Interviewer: The target is cell division protein ZapA from Chitinophagales: MSETISINVTIGDRMYPLKIRAEDQLMVRKAEQLINQKYGDFQLRFSGQEKLDYLAMSALMNVVDLMKEHSESDGAASMVKEKLLKASQLIADGLRKV

The starting antibody Fv, numbered sequentially along each chain, is: VH: DVKLVESGGGLVKPGGSLKLSCAASGFTGSYPADSWVRQTPEKRLEWVAIISNSGEVKYYSDSVKGRFTISRDNAKNTLYLQMSSLKSEDTAMYYCTRNGISSDYYVYMDYWGQGTSVTVSS VL: DIQMTQSPASLSASVGETVTITCRASGNLNNYLAWYQQKQGKSPQLLVYNADNLADGVPSRFSGSGSGTQYSLKINSLQPEDFGSYYCQHYYNGIKTFGGGTKLEIK

The predicted pose of the binder on its target:
Amino acid sequence: MSETISINVTIGDRMYPLKIRAEDQLMVRKAEQLINQKYGDFQLRFSGQEKLDYLAMSALMNVVDLMKEHSESDGAASMVKEKLLKASQLIADGLRKV
Amino acid sequence: DVKLVESGGGLVKPGGSLKLSCAASGFTGSYPADSWVRQTPEKRLEWVAIISNSGEVKYYSDSVKGRFTISRDNAKNTLYLQMSSLKSEDTAMYYCTRNGISSDYYVYMDYWGQGTSVTVSS
Amino acid sequence: DIQMTQSPASLSASVGETVTITCRASGNLNNYLAWYQQKQGKSPQLLVYNADNLADGVPSRFSGSGSGTQYSLKINSLQPEDFGSYYCQHYYNGIKTFGGGTKLEIK
């Protein structure tokens, strides 16, 4: 059984406590970095927008990047579509509860 | 402890070039952007340039646009300012700055280095 | 472009007094304004962000206030270590402009 650890992930200015498998930590930190880099890029380009809009644009552009990588025949297209659908649902659910 | 350390300042003639470096250490977590800010001999503060953490987004003040280039090397945790076509008006103390981890307004400066002096004189 | 006027340019006060420094803008800043302290021979340090939020480690005798086009930094019960220069900065709409500064001298 994989060890479960607790970490804090920061997205924009909000911290989210997560319980993850220890072996997933590096990948979760990379995802955090990718989201925050796009988020910060949009903040710099388009000042005065809502935080939700920065997050939505970050999610969109990261998804587009993943889709471009998979169109180069590296990985299964159906798995990417499934993950995108789940990520989109989680973002929608999080926004309603905030 | 977090630290920003500038280097590369000096005396240069008008029309010359100079490259400033800023080494960052002790920072953990995400931050949105870094800037160069300068302080003139008259003690006025002037923003010079800003670069996002990704390096994809850069802006310059009108006074340096076309002459200065901001860049970064995230593997080395280093920020750069390449200055060309230097004028006497560019004489200043140059500070490297960084927004803090919790900041959602990347244009204000949570952390400042000690500065490096640039003098442009005949 | 939004112009900033910081006043006074210099100020003398005694330890224990309360002082106020102001920044006025030619247009609405929507509280996108910061205050910095610079002690003699040192780099600037953040005091206040978003008009009224104290930065970490800043003593509670400092407070920021204001909205729209007028903003203030107040120092209650002035201490000897508060001597130095103070700058406001706006960051509305991607424009980054500093006020002209206020030199605070302790009597």

Designer: All structures and binding outcomes here are computer predictions, not measurements.

Interviewer: What happens with VH Ser54Asp and VH Tyr106Leu?

Designer: Predicted binding is weaker, with no reliable pose. Ser54, in CDR-H2, hydrogen-bonds to target Asp41 and rests against Gln37, so aspartate could bring like charges together. Tyr106, in CDR-H3, packs against target Gln43 and Leu44 and hydrogen-bonds to their backbone, which leucine's side chain cannot do. Either swap could be responsible.

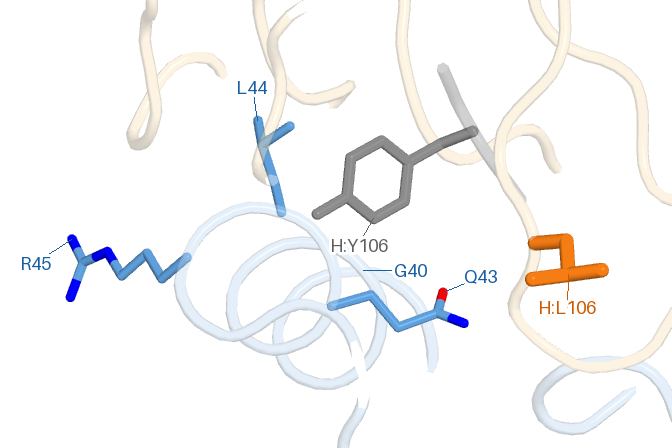
VH Tyr106Leu near target Gln43 and Leu44, with the old side chain gray, the new one orange and the target blue. Here and below, any dashes link polar atoms that lie close in one sampled model; the text counts only contacts that most of the models share.

Interviewer: And VH Tyr59His with VL Gly94Ser?

Designer: The pair weakens predicted binding and leaves the pose uncertain. Tyr59 lies against target Leu44, while Gly94, in CDR-L3, makes a backbone hydrogen bond to target Ser47. Adding a side chain might disturb that loop contact, but this trial cannot separate the swaps.

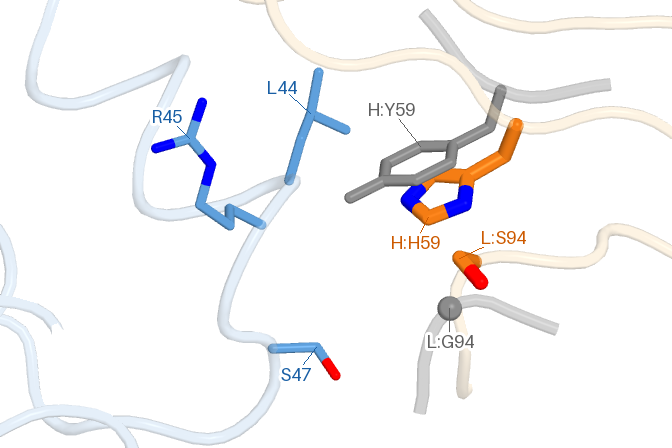
VH Tyr59His and VL Gly94Ser with target Leu44, Arg45 and Ser47.

Interviewer: What about VH Ile101Ser, in CDR-H3?

Designer: Predicted binding comes out weaker. Ile101 has no steady hold on the target and the variant has no dependable pose, so contacts don't explain it.

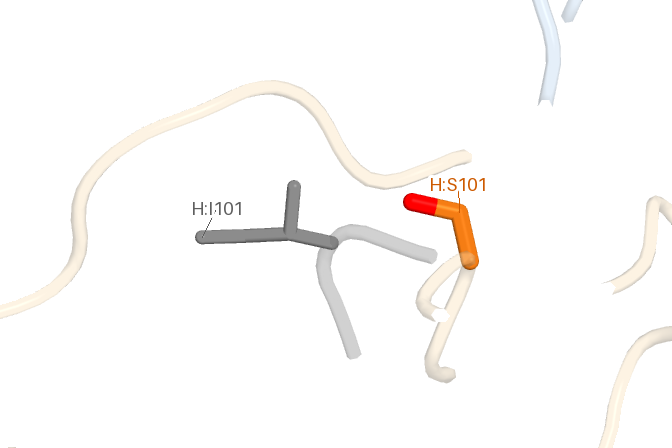
VH Ile101Ser, with no target residue close enough to draw.

Interviewer: How does VH Tyr59His do alone?

Designer: Predicted binding is essentially unchanged, though the pose is uncertain. Histidine may be an adequate stand-in beside target Leu44. That points to VL Gly94Ser, alone or in combination, as the earlier problem. The starting design remains the template for further swaps.

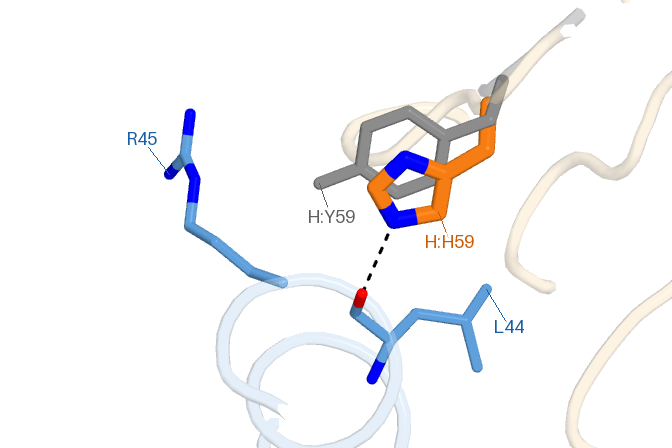
VH Tyr59His beside target Leu44 and Arg45.

Interviewer: What does VH Val57Ile do?

Designer: It gives weaker predicted binding. Val57, in CDR-H2, fits against Asp41, Leu44 and Arg45 on a target helix. Isoleucine keeps the hydrophobic character and adds just one carbon, so space may be tight, though there is no trustworthy pose to confirm it.

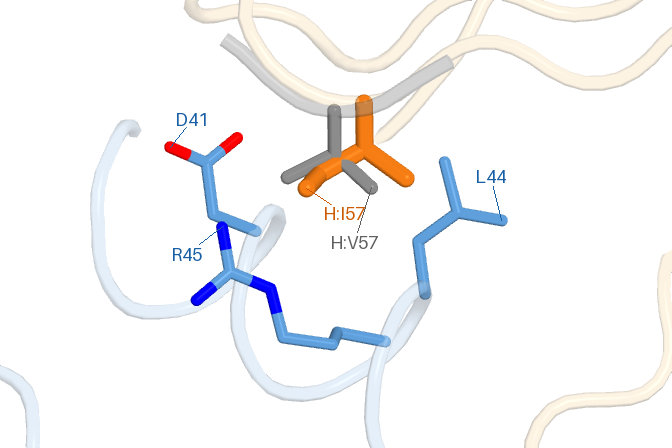
VH Val57Ile with target Asp41, Leu44 and Arg45.

Interviewer: And VH Ser52Asn together with VH Val57Leu?

Designer: Binding is predicted to be weaker, and the pose is unresolved. Ser52 hydrogen-bonds to target Asp41, which Val57 also touches. Both replacements are larger and could crowd that part of the helix.

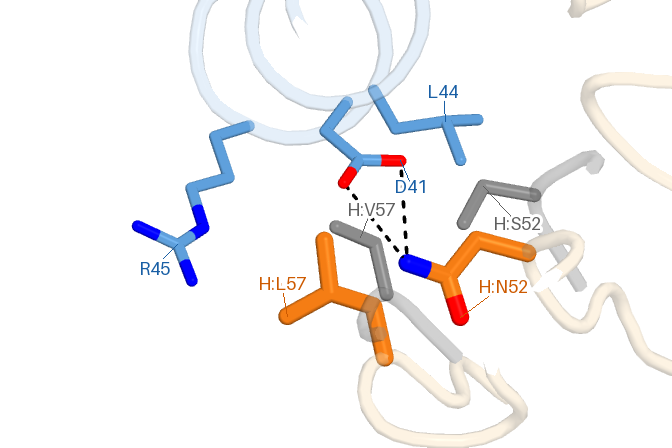
VH Ser52Asn and Val57Leu near target Asp41, Leu44 and Arg45.

Interviewer: What comes of VH Asp104Ser with VL Lys96Thr?

Designer: Predicted binding is stronger, and this becomes the template. Asp104, in CDR-H3, formed a salt bridge with target Lys51 and a backbone hydrogen bond to Gln43, but also sat near the negative Asp13. Serine makes no steady contact, nor does either residue at VL 96.

The pose shifts. VH Ile101 now meets target Gln43, VL Tyr91 hydrogen-bonds to the Leu44 backbone, and VL Tyr92 packs against Ser47. Meanwhile VH Ser30 leaves target Asn36, and VH Tyr59 loosens from Leu44. Relief of charge repulsion may outweigh the lost salt bridge, but neither swap is tested alone.

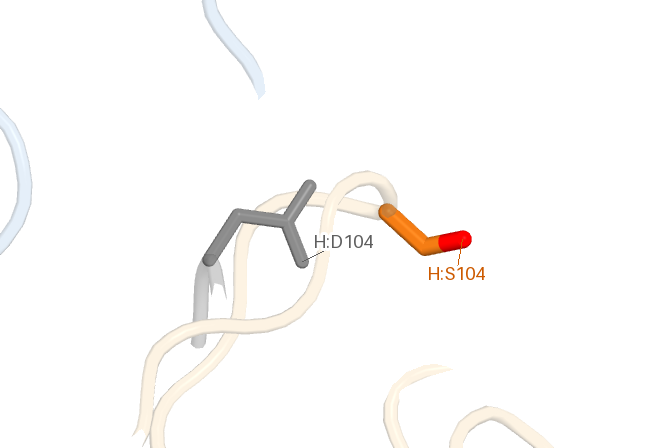
VH Asp104Ser, with no target residue near enough to show.

Interviewer: What about VH Ile101Leu and VL Tyr91Asp?

Designer: Together they make predicted binding weaker. Leucine keeps isoleucine's contact with target Gln43 but not with Leu44. The short aspartate loses tyrosine's hydrogen bond to the Leu44 backbone and only grazes Ser47. VH Asn53 also loses its bond to target Gln37. VH Tyr105 trades target Gly48 for Gln43, Ser47 and Lys51, which apparently doesn't compensate.

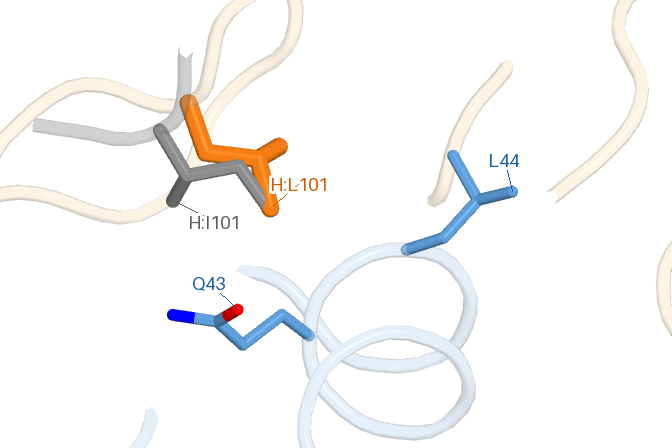
VH Ile101Leu beside target Gln43 and Leu44.

Interviewer: How do VH Ile50Phe and VH Tyr59Gly fare?

Designer: Predicted binding is far weaker, with no convincing pose. Ile50, in CDR-H2, packs against target Leu44, where a rigid ring may fit poorly. Tyr59 only brushes Leu44 and Arg45 in this template, but glycine could deprive the binder's own structure of support.

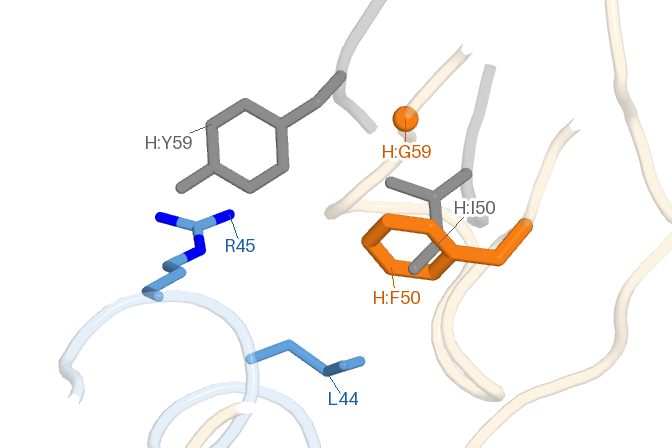
VH Ile50Phe and Tyr59Gly near target Leu44 and Arg45.

Interviewer: And VH Ile101Lys?

Designer: Predicted binding becomes much stronger, making this the new template. Isoleucine lay against target Gln43 and Leu44, whereas lysine shows no steady contact in this prediction. VH Ser30 regains its packing with target Asn36, but that hardly explains so large a gain.

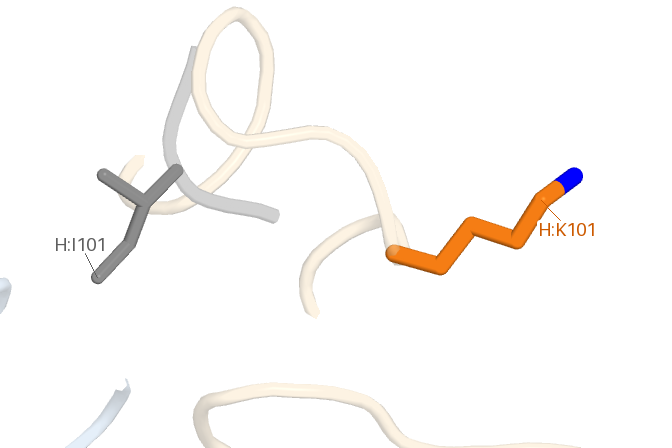
VH Ile101Lys, with no target residue within drawing range.

Interviewer: What does VH Ile50Met give?

Designer: Much weaker predicted binding, and no settled pose. Methionine is hydrophobic too, but longer and more flexible. With the phenylalanine trial, this suggests that isoleucine's compact, branched shape matters beside target Leu44.

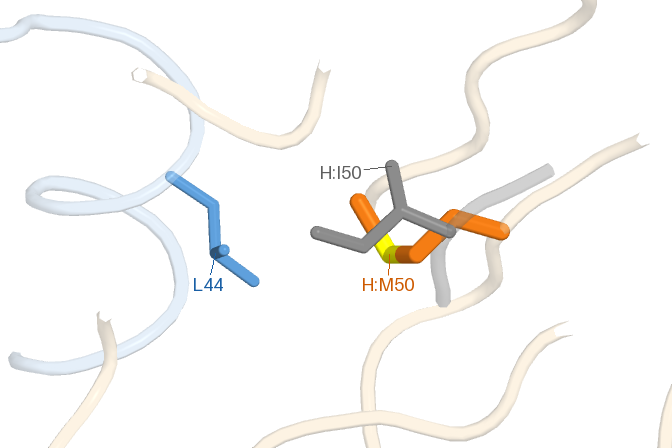
VH Ile50Met next to target Leu44.

Interviewer: What about VH Pro32Ala with VH Ser54Asn?

Designer: The prediction is for far weaker binding, without a reliable pose. Pro32 only skims target Gly40, Gln43 and Leu44, but may hold CDR-H1 in shape. Asparagine might not reproduce Ser54's fit against target Gln37 and its hydrogen bond to Asp41. Their separate effects are unknown.

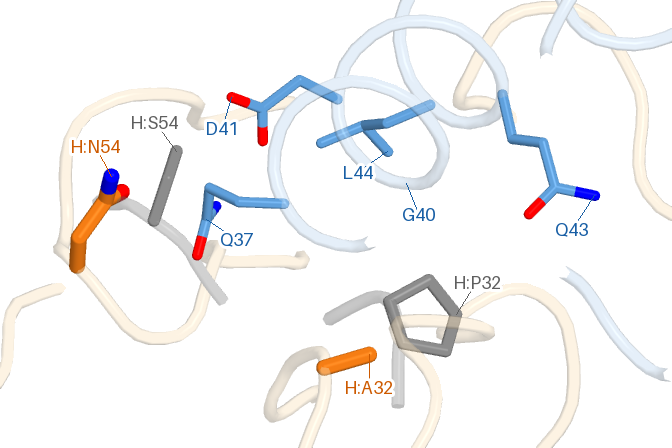
VH Pro32Ala and Ser54Asn along target Gln37, Gly40, Asp41, Gln43 and Leu44.

Interviewer: And VH Ile51Val with VH Ser54Gly?

Designer: Predicted binding is weaker by a wide margin. Position 51 hardly reaches target Leu44 either way. Gly54 replaces serine's contacts with backbone hydrogen bonds to target Gln37 and Asp41, and VH Pro32, Ser52 and Gly55 gain contacts along the helix. However, VH Asn53 lets go of target Gln37, VL Tyr91 of Leu44, and VL Tyr92 of Ser47. The closer VH approach may come at the expense of VL's grip.

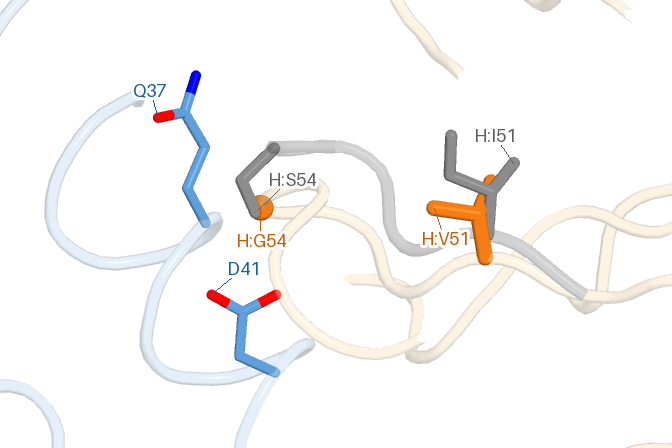
VH Ile51Val and Ser54Gly with target Gln37 and Asp41.

Interviewer: What happens with VH Tyr105Gly and VL Tyr92His?

Designer: They yield stronger predicted binding, and both go into the template. Tyr105 had no steady contact, while glycine makes a backbone hydrogen bond to target Ser47. His92 packs against Ser47 as tyrosine did. VH Ser104 gains a backbone-to-backbone bond with target Gly48, and VH Tyr106 settles against that glycine, though VH Ser30 slips off Asn36. Shedding a bulky ring may let CDR-H3 approach the target loop, but histidine could contribute too.

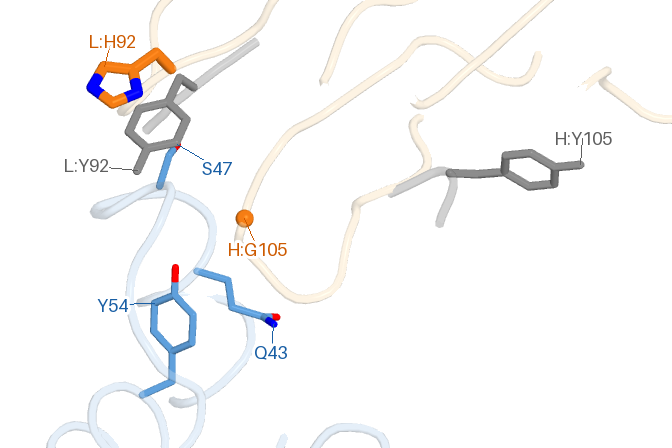
VH Tyr105Gly and VL Tyr92His with target Gln43, Ser47 and Tyr54.

Interviewer: How about VH Ser52Gln?

Designer: Predicted binding turns far weaker. Glutamine lies against target Gly40, Asp41 and Leu44, but loses serine's hydrogen bond to Asp41. A short, well-placed hydroxyl seems worth more here than extra packing.

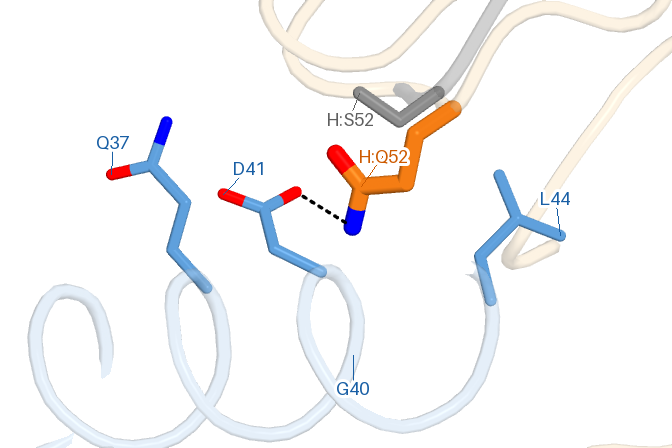
VH Ser52Gln among target Gln37, Gly40, Asp41 and Leu44.

Interviewer: And VH Val57Gln with VL Asn93Leu?

Designer: That pair is predicted to bind much more weakly, and no clear pose emerges. Glutamine puts a longer, polar side chain where valine meets target Asp41 and Arg45. Asn93, in CDR-L3, hydrogen-bonds to target Ser47 through both backbone and side chain, and leucine cannot supply the latter. Both may cost something.

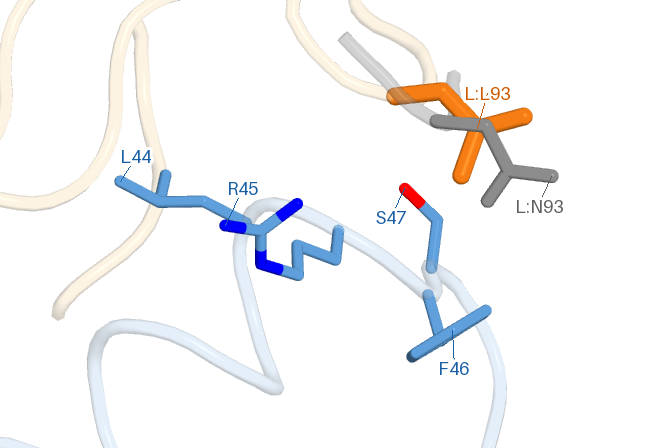
VL Asn93Leu near target Leu44, Arg45, Phe46 and Ser47.

Interviewer: What does VL Asn93Met do by itself?

Designer: It leaves predicted binding much weaker. Methionine keeps the backbone bond to target Ser47 and packs against it, but asparagine's side-chain bond to the Ser47 backbone is gone. This happens even though VH Ser30 gains contact with target Asn36, and VH Tyr59 with Leu44. The loop appears to need a polar partner here.

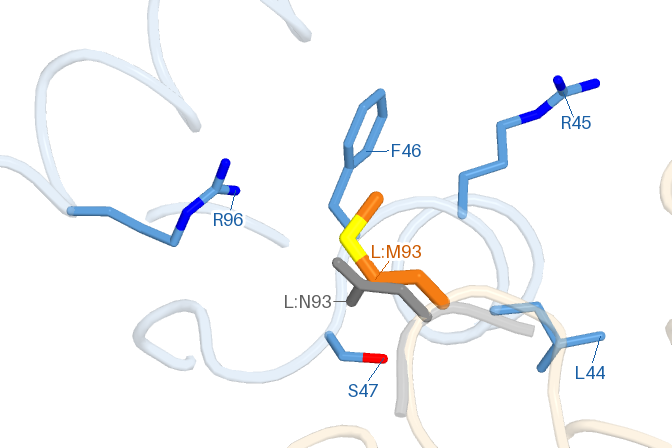
VL Asn93Met with target Leu44, Arg45, Phe46, Ser47 and Arg96.

Interviewer: And VH Val57His?

Designer: Far weaker binding is predicted. Histidine still contacts target Asp41 and Arg45, but the packing around Leu44 rearranges: VH Tyr59 and VL Tyr91 gain it, while VH Ala33 loses it. Bulk is a plausible cause, since every replacement tried at 57 is larger than valine.

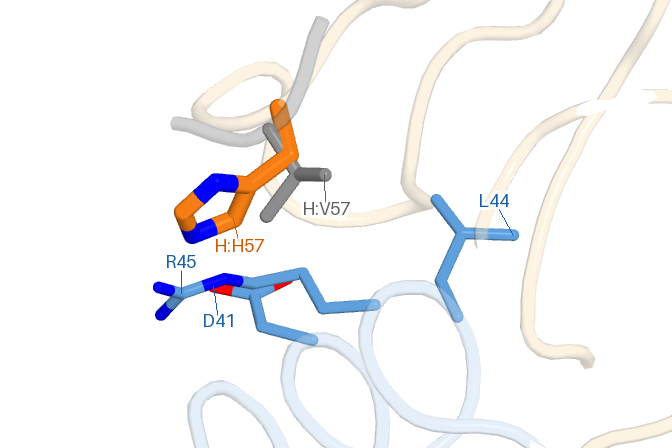
VH Val57His beside target Asp41, Leu44 and Arg45.

Interviewer: Which design comes out best overall?

Designer: The one carrying VH Ile101Lys, Asp104Ser and Tyr105Gly, with VL Tyr92His and Lys96Thr. Its predicted binding is far stronger than the starting design's, and its modelled interface is moderately confident.

Its sequence is: VH: DVKLVESGGGLVKPGGSLKLSCAASGFTGSYPADSWVRQTPEKRLEWVAIISNSGEVKYYSDSVKGRFTISRDNAKNTLYLQMSSLKSEDTAMYYCTRNGKSSSGYVYMDYWGQGTSVTVSS VL: DIQMTQSPASLSASVGETVTITCRASGNLNNYLAWYQQKQGKSPQLLVYNADNLADGVPSRFSGSGSGTQYSLKINSLQPEDFGSYYCQHYHNGITTFGGGTKLEIK

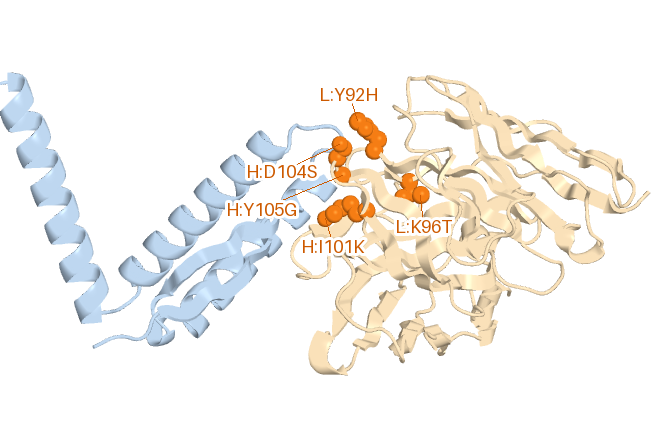
The final complex, with the target pale blue, the binder pale orange and the changed side chains as orange spheres.

Interviewer: So what does this target want from a binder?

Designer: The predictions favor a close fit to the helix from target Gln37 to Arg45 and to the following loop. Along the helix, they favor small hydroxyls at VH 52 and 54 for target Asp41, and a compact valine at VH 57 against Asp41 and Arg45. VH Ala33 packs against target Leu44, VH Tyr59 meets Arg45, and VL Tyr91 reaches the Leu44 backbone. Lysine is favored at VH 101. In the final model it does engage the target, packing against Gln43 and Leu44 and hydrogen-bonding to Gln43 and the Gly40 backbone.

At target Ser47 and Gly48, the predictions favor hydrogen bonds involving backbone. Small, uncharged VH Ser104 and Gly105 provide them, as does the polar VL Asn93, with the rings of VH Tyr106 and VL His92 packing alongside.

They argue against bulkier residues at VH 52 or 57, replacing VH Ile50, and hydrophobic side chains at VL 93. Less certainly, since these swaps come only in pairs, they discourage changing VH Ser54 or VL Gly94, or keeping an acid at VH 104 near target Asp13.